User: The target is a nucleoside triphosphate pyrophosphohydrolase family protein. Where does this minibinder sit on it?

Target: MIDIDFYLNHVRLFRSMTGLSLDAGADANHALHLSLLVEEMDEFLAADTLADRADALADTVTVACGYLLDAGDNCRADVLRIVENCQRTADAWGIDLPGAFLLVHESNMSKLVLGDAELRATLAKYDAEGVGLDVRHVGEQLGIPVMAVYAAQDGRYPRGKLLKGATYHQPAWDRVGVWQR

Starting binder: RDRDRDETRDERRRRRRRKAILELISLVYEVGRRHMKSEEMRELRRDMPEVVRNIDRLEEAIRMLRSML

In silico complex, binder last:
């Protein structure tokens, strides 16, 4: 039995912190979510390593949960089937799918900027690249400001793209417990 | 002879993996096709051609995986 609420709660948190809700009409949302799912399937098919396969499956679950959050109960059965098939696929490769998902979620959350020191480092990073930032306060943790940074203008990145703060890290695939076999 | 046995185990593992991939990508494709009408697909091809190319690649992968089963 798949615990879809486990995945949904994490995806909802990330989206609430980053403002990445889709605001298009229902038909446009379906096309965008399909595009994202197809990209993850293409990445899974192209993957050469167990880590890349785990990453693609975890991203598929993330996108599928985002689809459910945006489109609502109309797609719930389809999303459940997609996530169940991701689990079956993970089992075939000996991947701990919930574990892989948490590593990807932790990496996604590491895009955020916590406090003044990280903001200064993030500003310096993008100034060196010639990229102006739109800095948005998106929350607090224990009195420390949490910020998201976006490209302020079209350039190296499209305007409005969520960027990686200076302390961003890739998923920690070397952590014990992600591989069950 | 151990190599022959190991190759048979590897072939069974590879077959299970191919079937799992095929089921997953076929489901994703069918979900997307169900929700995108013909008019939407024409508009999508015009406005977001990269998405259409990715869908075409997924269709091709499905055909290839099926031919291997």
């Amino acid at each position: 039995m798949i615990d879809i609420d486990f995945y949904l709660n994490h995806v909802r948190l990330f989206r609430s912190m980053t403002g990445l809700s889709l605001d298009a009409g229902a038909d446009a949302n379906h096309a965008l979510h399909l595009s994202l799912l197809v990209e993850e399937m293409d990445e899974f098919l192209a993957a050469d390593t167990l880590a890349d396969r785990a990453d693609a499956l975890a991203d598929t679950v993330t996108v599928a949960c985002g689809y459910l959050l945006d489109a609502g109960d109309n797609c719930r059965a389809d999303v459940l089937r997609i996530v169940e098939n991701c689990q079956r696929t993970a089992d075939a490769w000996g991947i701990d799918l919930p574990g892989a998902f948490l590593l990807v979620h932790e990496s996604n959350m590491s895009k955020l900027v916590l406090g003044d020191a990280e903001l200064r480092a993030t500003l310096a990073k993008y100034d060196a690249e010639g990229v102006g930032l739109d800095v948005r306060h998106v929350g607090e943790q224990l009195g420390i400001p949490v910020m998201a940074v976006y490209a302020a203008q079209d350039g190296r990145y499209p305007r409005g793209k969520l960027l990686k703060g200076a302390t961003y890290h890739q998923p920690a695939w070397d952590r014990v417990g992600v591989w069950q076999r | 002879r151990d190599r022959d046995r190991d190759e048979t185990r590897d072939e069974r593992r590879r077959r299970r993996r191919r079937k799992a991939i095929l089921e997953l990508i076929s489901l994703v494709y069918e979900v997307g096709r169900r929700h995108m009408k013909s008019e939407e697909m024409r508009e999508l091809r015009r406005d977001m051609p990269e998405v259409v190319r990715n869908i075409d690649r997924l269709e091709e992968a499905i055909r290839m995986l099926r031919s291997m089963l």

Reply: On a helical surface, where the target's hydrophobic Leu37, Val38, Met41, Phe44 and Ile82 are accompanied by acidic Asp27, Asp42 and Asp78. All structures and binding changes here are computed, not measured.

User: The starting binder is the current lead. The first step gives it glutamate in place of Arg17, isoleucine for Val28, arginine for Leu44 and valine for Arg57. Val28 touches target Leu37 and Met41; Arg57 pairs with target Asp42. Is this a poorer binder?

Reply: Yes, far poorer by prediction. No reliable bound arrangement emerges, so contacts cannot explain why.

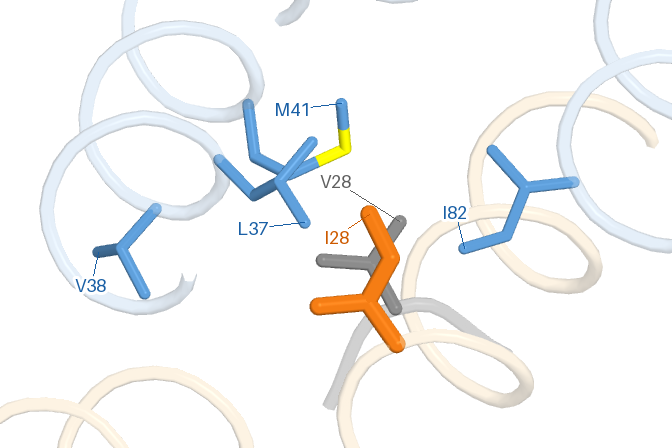
Isoleucine (orange) in place of Val28 (gray), with target Leu37 and Met41 (blue). Here and below, any dashes link polar atoms that lie close in one sampled model; some don't hold up in repeat predictions, and the text doesn't count them.

User: Are isoleucine in place of Arg17, tyrosine for Ala20, aspartate for Arg34 and tryptophan for Ile55 worth keeping? The originals contact target Ala92, Thr89, Asp78 and Val38, respectively.

Reply: No, predicted binding declines. Tyr20 reaches target Arg88 and Ala92, but losing the hydrogen bond to Ala92's backbone and the salt bridge to Asp78 may outweigh that.

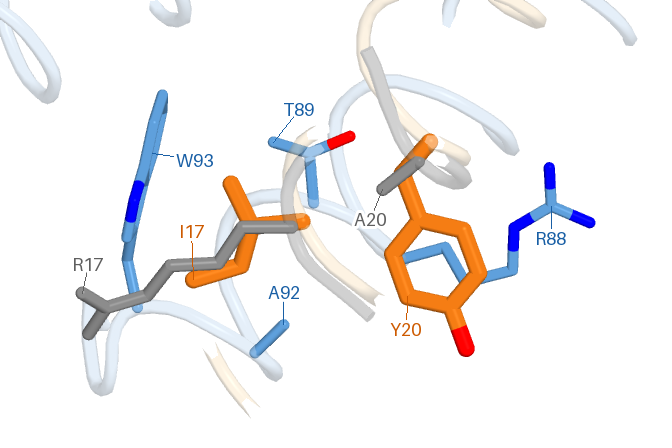
Tyrosine for Ala20 and isoleucine for Arg17, with target Thr89 and Ala92.

User: Binder Leu24 rests against target Met41, Asn85 and Cys86. Does phenylalanine in place of both Leu24 and Arg34, with isoleucine for Leu58, damage the interface?

Reply: Yes, predicted binding suffers badly. The binder cannot be placed confidently, leaving the cause open.

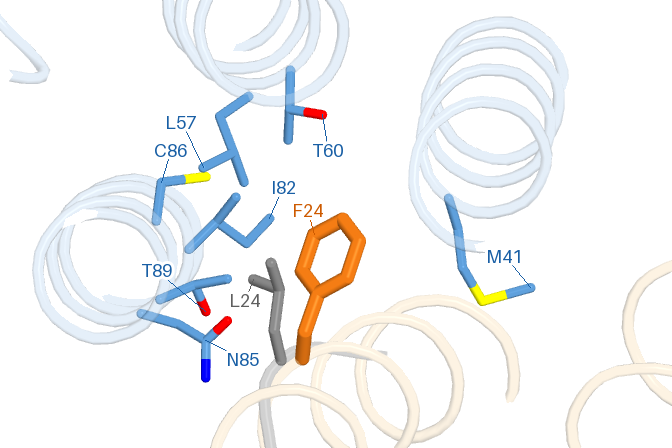
Phenylalanine for Leu24, with target Met41 and Cys86.

User: Next come methionine in place of Arg17, asparagine for Leu24, arginine for Leu27 and methionine for Leu44. Leu27 touches target Arg81 and Ile82. Is binding poorer?

Reply: Yes, predicted to be much poorer, with no dependable structure. Burying a polar group at position 24 could contribute.

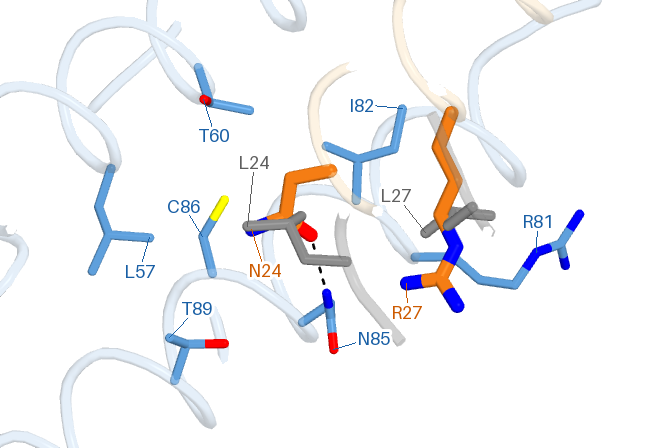
Asparagine for Leu24 and arginine for Leu27, with target Arg81 and Cys86.

User: Would lysine in place of Arg17, aspartate for Leu27 and phenylalanine for Val31 be worth adopting? Val31 lies against target Asp78.

Reply: Not especially; predicted binding barely changes, so the lead stays. Phe31 adds target Leu37, Tyr67 and Ile82, and the aspartate hydrogen-bonds to target Asn85. Losing the bond to target Ala92 may offset these gains.

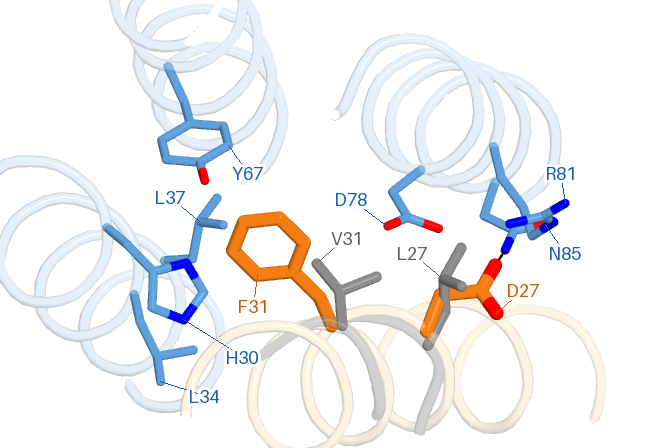
Phenylalanine for Val31 and aspartate for Leu27, with target Tyr67 and Asn85.

User: Does isoleucine in place of both Leu24 and Leu58, with glutamate for Ala61, harm binding? Leu58 contacts target Val38 and Met41; Ala61 grazes target Leu45.

Reply: Yes, severely in the prediction, which leaves the placement uncertain. Altered branching or added charge might suit this hydrophobic surface poorly.

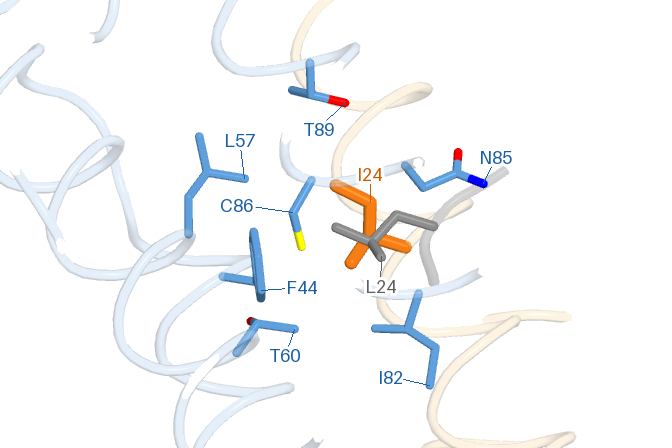
Isoleucine for Leu24, with target Asn85 and Cys86.

User: Is the binder poorer with threonine in place of Ile25, isoleucine for Glu40 and leucine for Val51? On the target, Ile25 meets Met41 and Leu45, Glu40 meets Asp27, and Val51 meets Ser35.

Reply: Yes, it is modelled as poorer. The partners stay the same, but smaller, polar threonine may cover its hydrophobic pair less well.

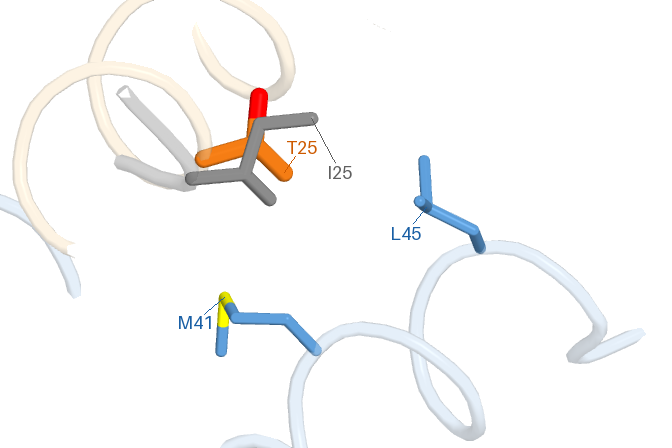
Threonine for Ile25, with target Met41 and Leu45.

User: Are aspartate in place of Leu27, phenylalanine for Val28, valine for Ile55 and tyrosine for Leu58 worth keeping? The last three originals cover target Leu37, Val38 and Met41.

Reply: No, predicted binding falls steeply. The rings may crowd that patch, though no trustworthy structure shows it.

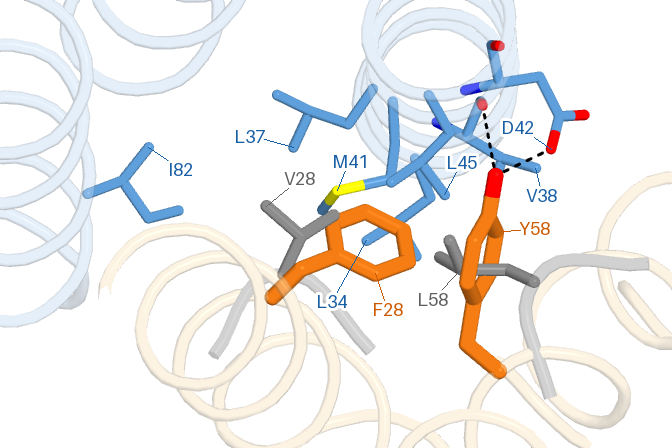
Phenylalanine for Val28 and tyrosine for Leu58, with target Val38 and Met41.

User: This step has glutamine in place of Arg17, alanine for both Leu27 and Val31, and tyrosine for His35, which skims target His30 and Tyr67. Does it damage the interface?

Reply: No, predicted binding benefits greatly, and this becomes the current lead. Tyr35 settles against target His30, Ala31 and Leu34, Gln17 keeps the bond to target Ala92, and binder Glu40 no longer presses on the like-charged target Asp27. The alanines retain their predecessors' partners and may let the helix seat better, but no swap earns sole credit.

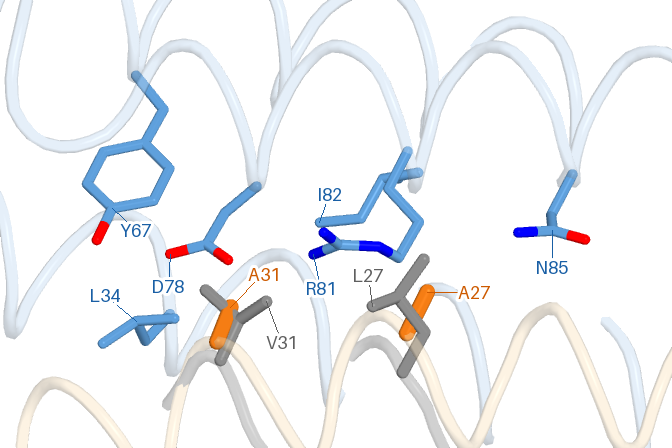
Alanine for Leu27 and Val31, with target Asp78, Arg81 and Ile82.

User: Is that lead poorer with phenylalanine in place of Leu24, tyrosine for Val28, methionine for Ala31 and threonine for Glu40? Val28 now also touches target Ile82.

Reply: Yes, far poorer by prediction. No convincing complex emerges, possibly because of excess bulk.

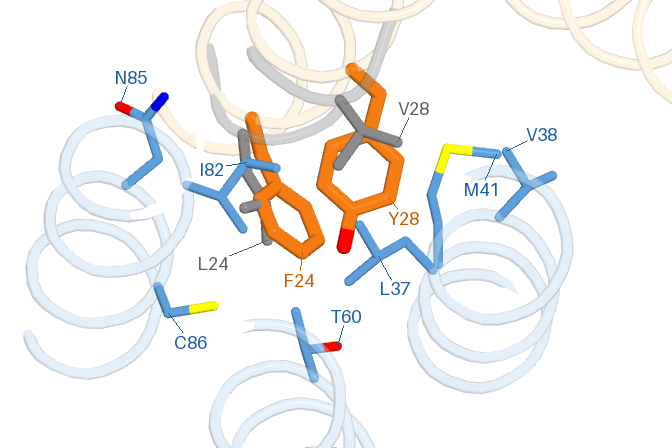
Phenylalanine for Leu24 and tyrosine for Val28, with target Met41 and Ile82.

User: Would leucine in place of Ala20, histidine for Tyr35 and lysine for Arg42 be worth adopting? Ala20's backbone hydrogen-bonds to target Thr89; Arg42 has no regular partner.

Reply: No, modelled binding declines. His35 bonds to target Asp78 but gives up target Ala31 and Leu34, Leu20 shifts to target Arg88, and Gln17 loses target Ala92. Contacts at both ends of the interface may be weakened.

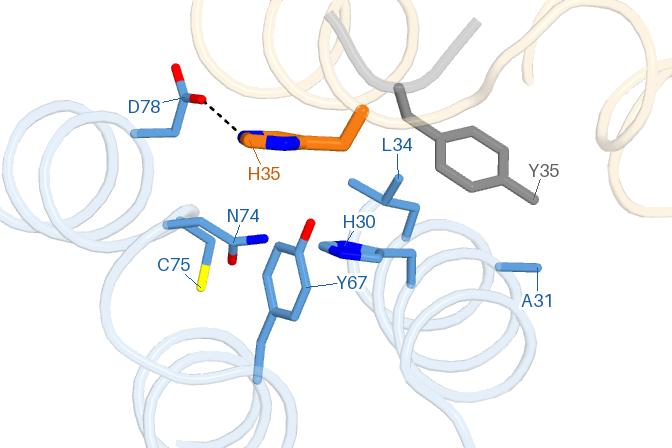
Histidine for Tyr35, with target His30, Leu34 and Asp78.

User: Do valine in place of Ile21, glycine for Glu23 and leucine for Met36 hurt? Ile21 contacts target Phe44, Glu23 brushes target Asn85 and Arg88, and Met36 now lacks a lasting contact.

Reply: No, predicted binding improves, making this the current lead. Val21 touches target Trp93 as well as Phe44, perhaps fitting better; the other swaps add no contacts.

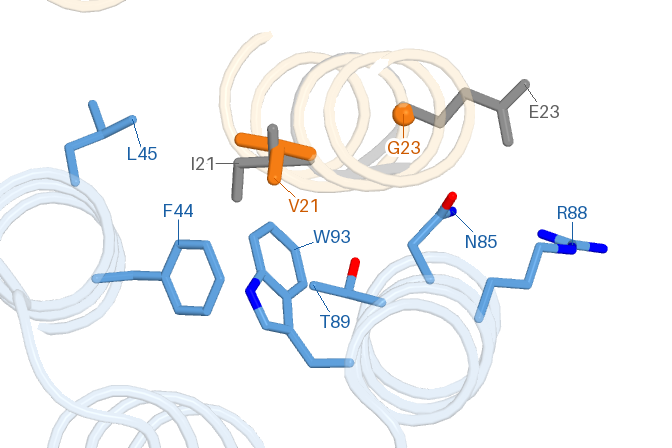
Valine for Ile21 and glycine for Glu23, with target Phe44, Asn85 and Trp93.

User: Is binding poorer with asparagine in place of Gln17, tyrosine for Leu24 and phenylalanine for Ile25? Leu24 and Ile25 share target Met41.

Reply: Yes, predicted to be much poorer. Tyr24 gains contacts, including a hydrogen bond to target Thr60, but may wedge the helix outward, while the shorter Asn17 misses target Ala92.

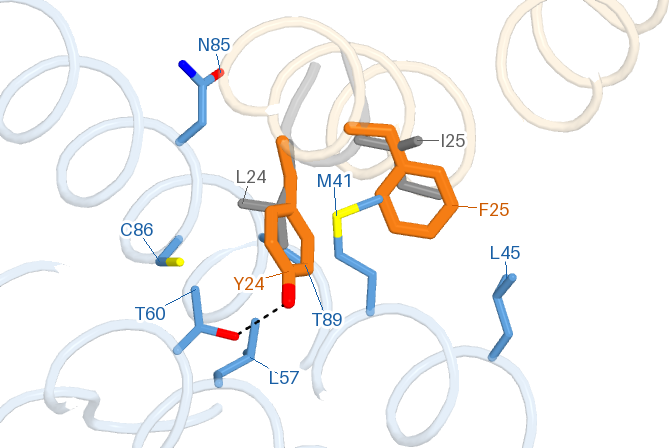
Tyrosine for Leu24 and phenylalanine for Ile25, with target Met41 and Thr60.

User: Are leucine in place of Gln17, methionine for Arg34 and threonine for binder Met41 worth keeping? The originals engage target Ala92, Asp78 and Asp27, respectively.

Reply: No, predicted binding drops sharply. Leu17 still packs but loses the hydrogen bond, and the other two lose their partners. The missing polar links probably matter.

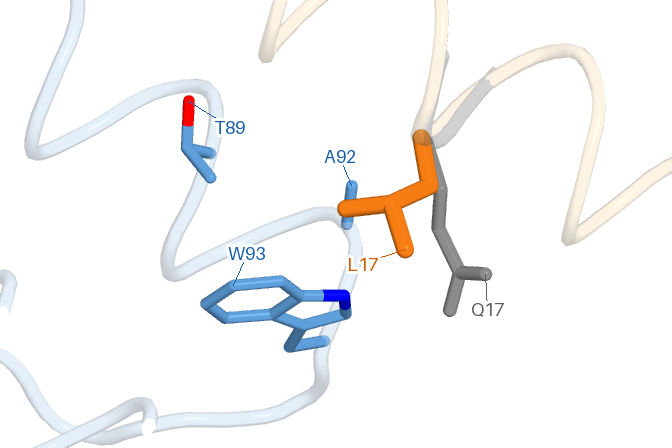
Leucine for Gln17, with target Ala92 and Trp93.

User: Does the interface suffer with leucine in place of Ile25, threonine for binder Ala31, glutamine for Leu44 and methionine for Arg57? Leu44 touches the target's Ala31.

Reply: No, binding is expected to hold, and the lead stays. Gln44 hydrogen-bonds to the target backbone at Ala28, His30 and Ala31, perhaps balancing the lost salt bridge to target Asp42.

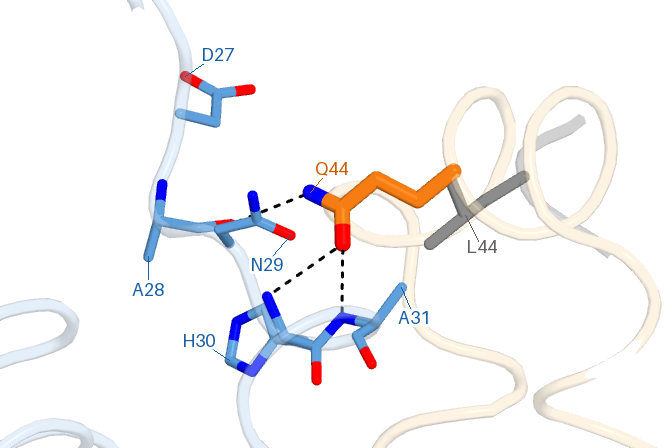
Glutamine for Leu44, with target Ala28, His30 and Ala31.

User: Which design is best overall?

Reply: The current lead, predicted to bind far better than the start. It carries forward Gln17, Val21, Gly23, Ala27, Ala31, Tyr35 and Leu36.

Final binder: RDRDRDETRDERRRRRQRKAVLGLISAVYEAGRRYLKSEEMRELRRDMPEVVRNIDRLEEAIRMLRSML

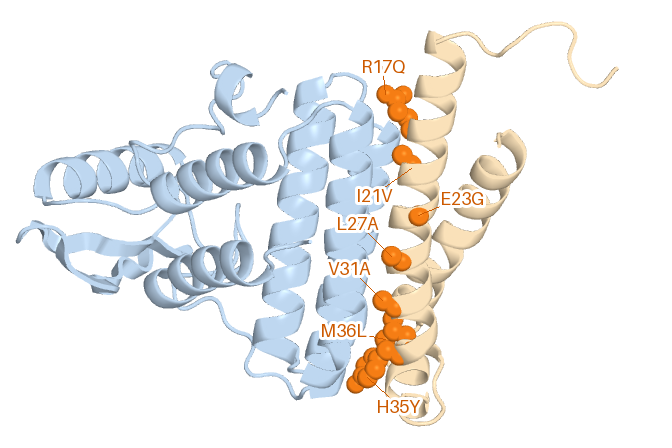
The final complex, with the target pale blue, the binder pale orange and changed side chains as orange spheres.

User: What does this target want from a binder?

Reply: The predictions favor modest aliphatic side chains at binder positions 21, 24, 25 and 28, covering the target's hydrophobic patch around Met41 and Phe44, with binder Ile55 and Leu58 over target Val38. They also favor alanines at binder positions 20, 27 and 31, together with Tyr35 against target His30 and Leu34. At the edges, they favor a long hydrogen-bond donor at 17 for target Ala92 and arginine at 34 for target Asp78.

Avoid aromatic bulk at binder positions 24 and 28, and be wary of even conservative changes to Leu24, Val28 or Leu58. Every variant altering one of those three is predicted to bind far worse, though each also carries other swaps.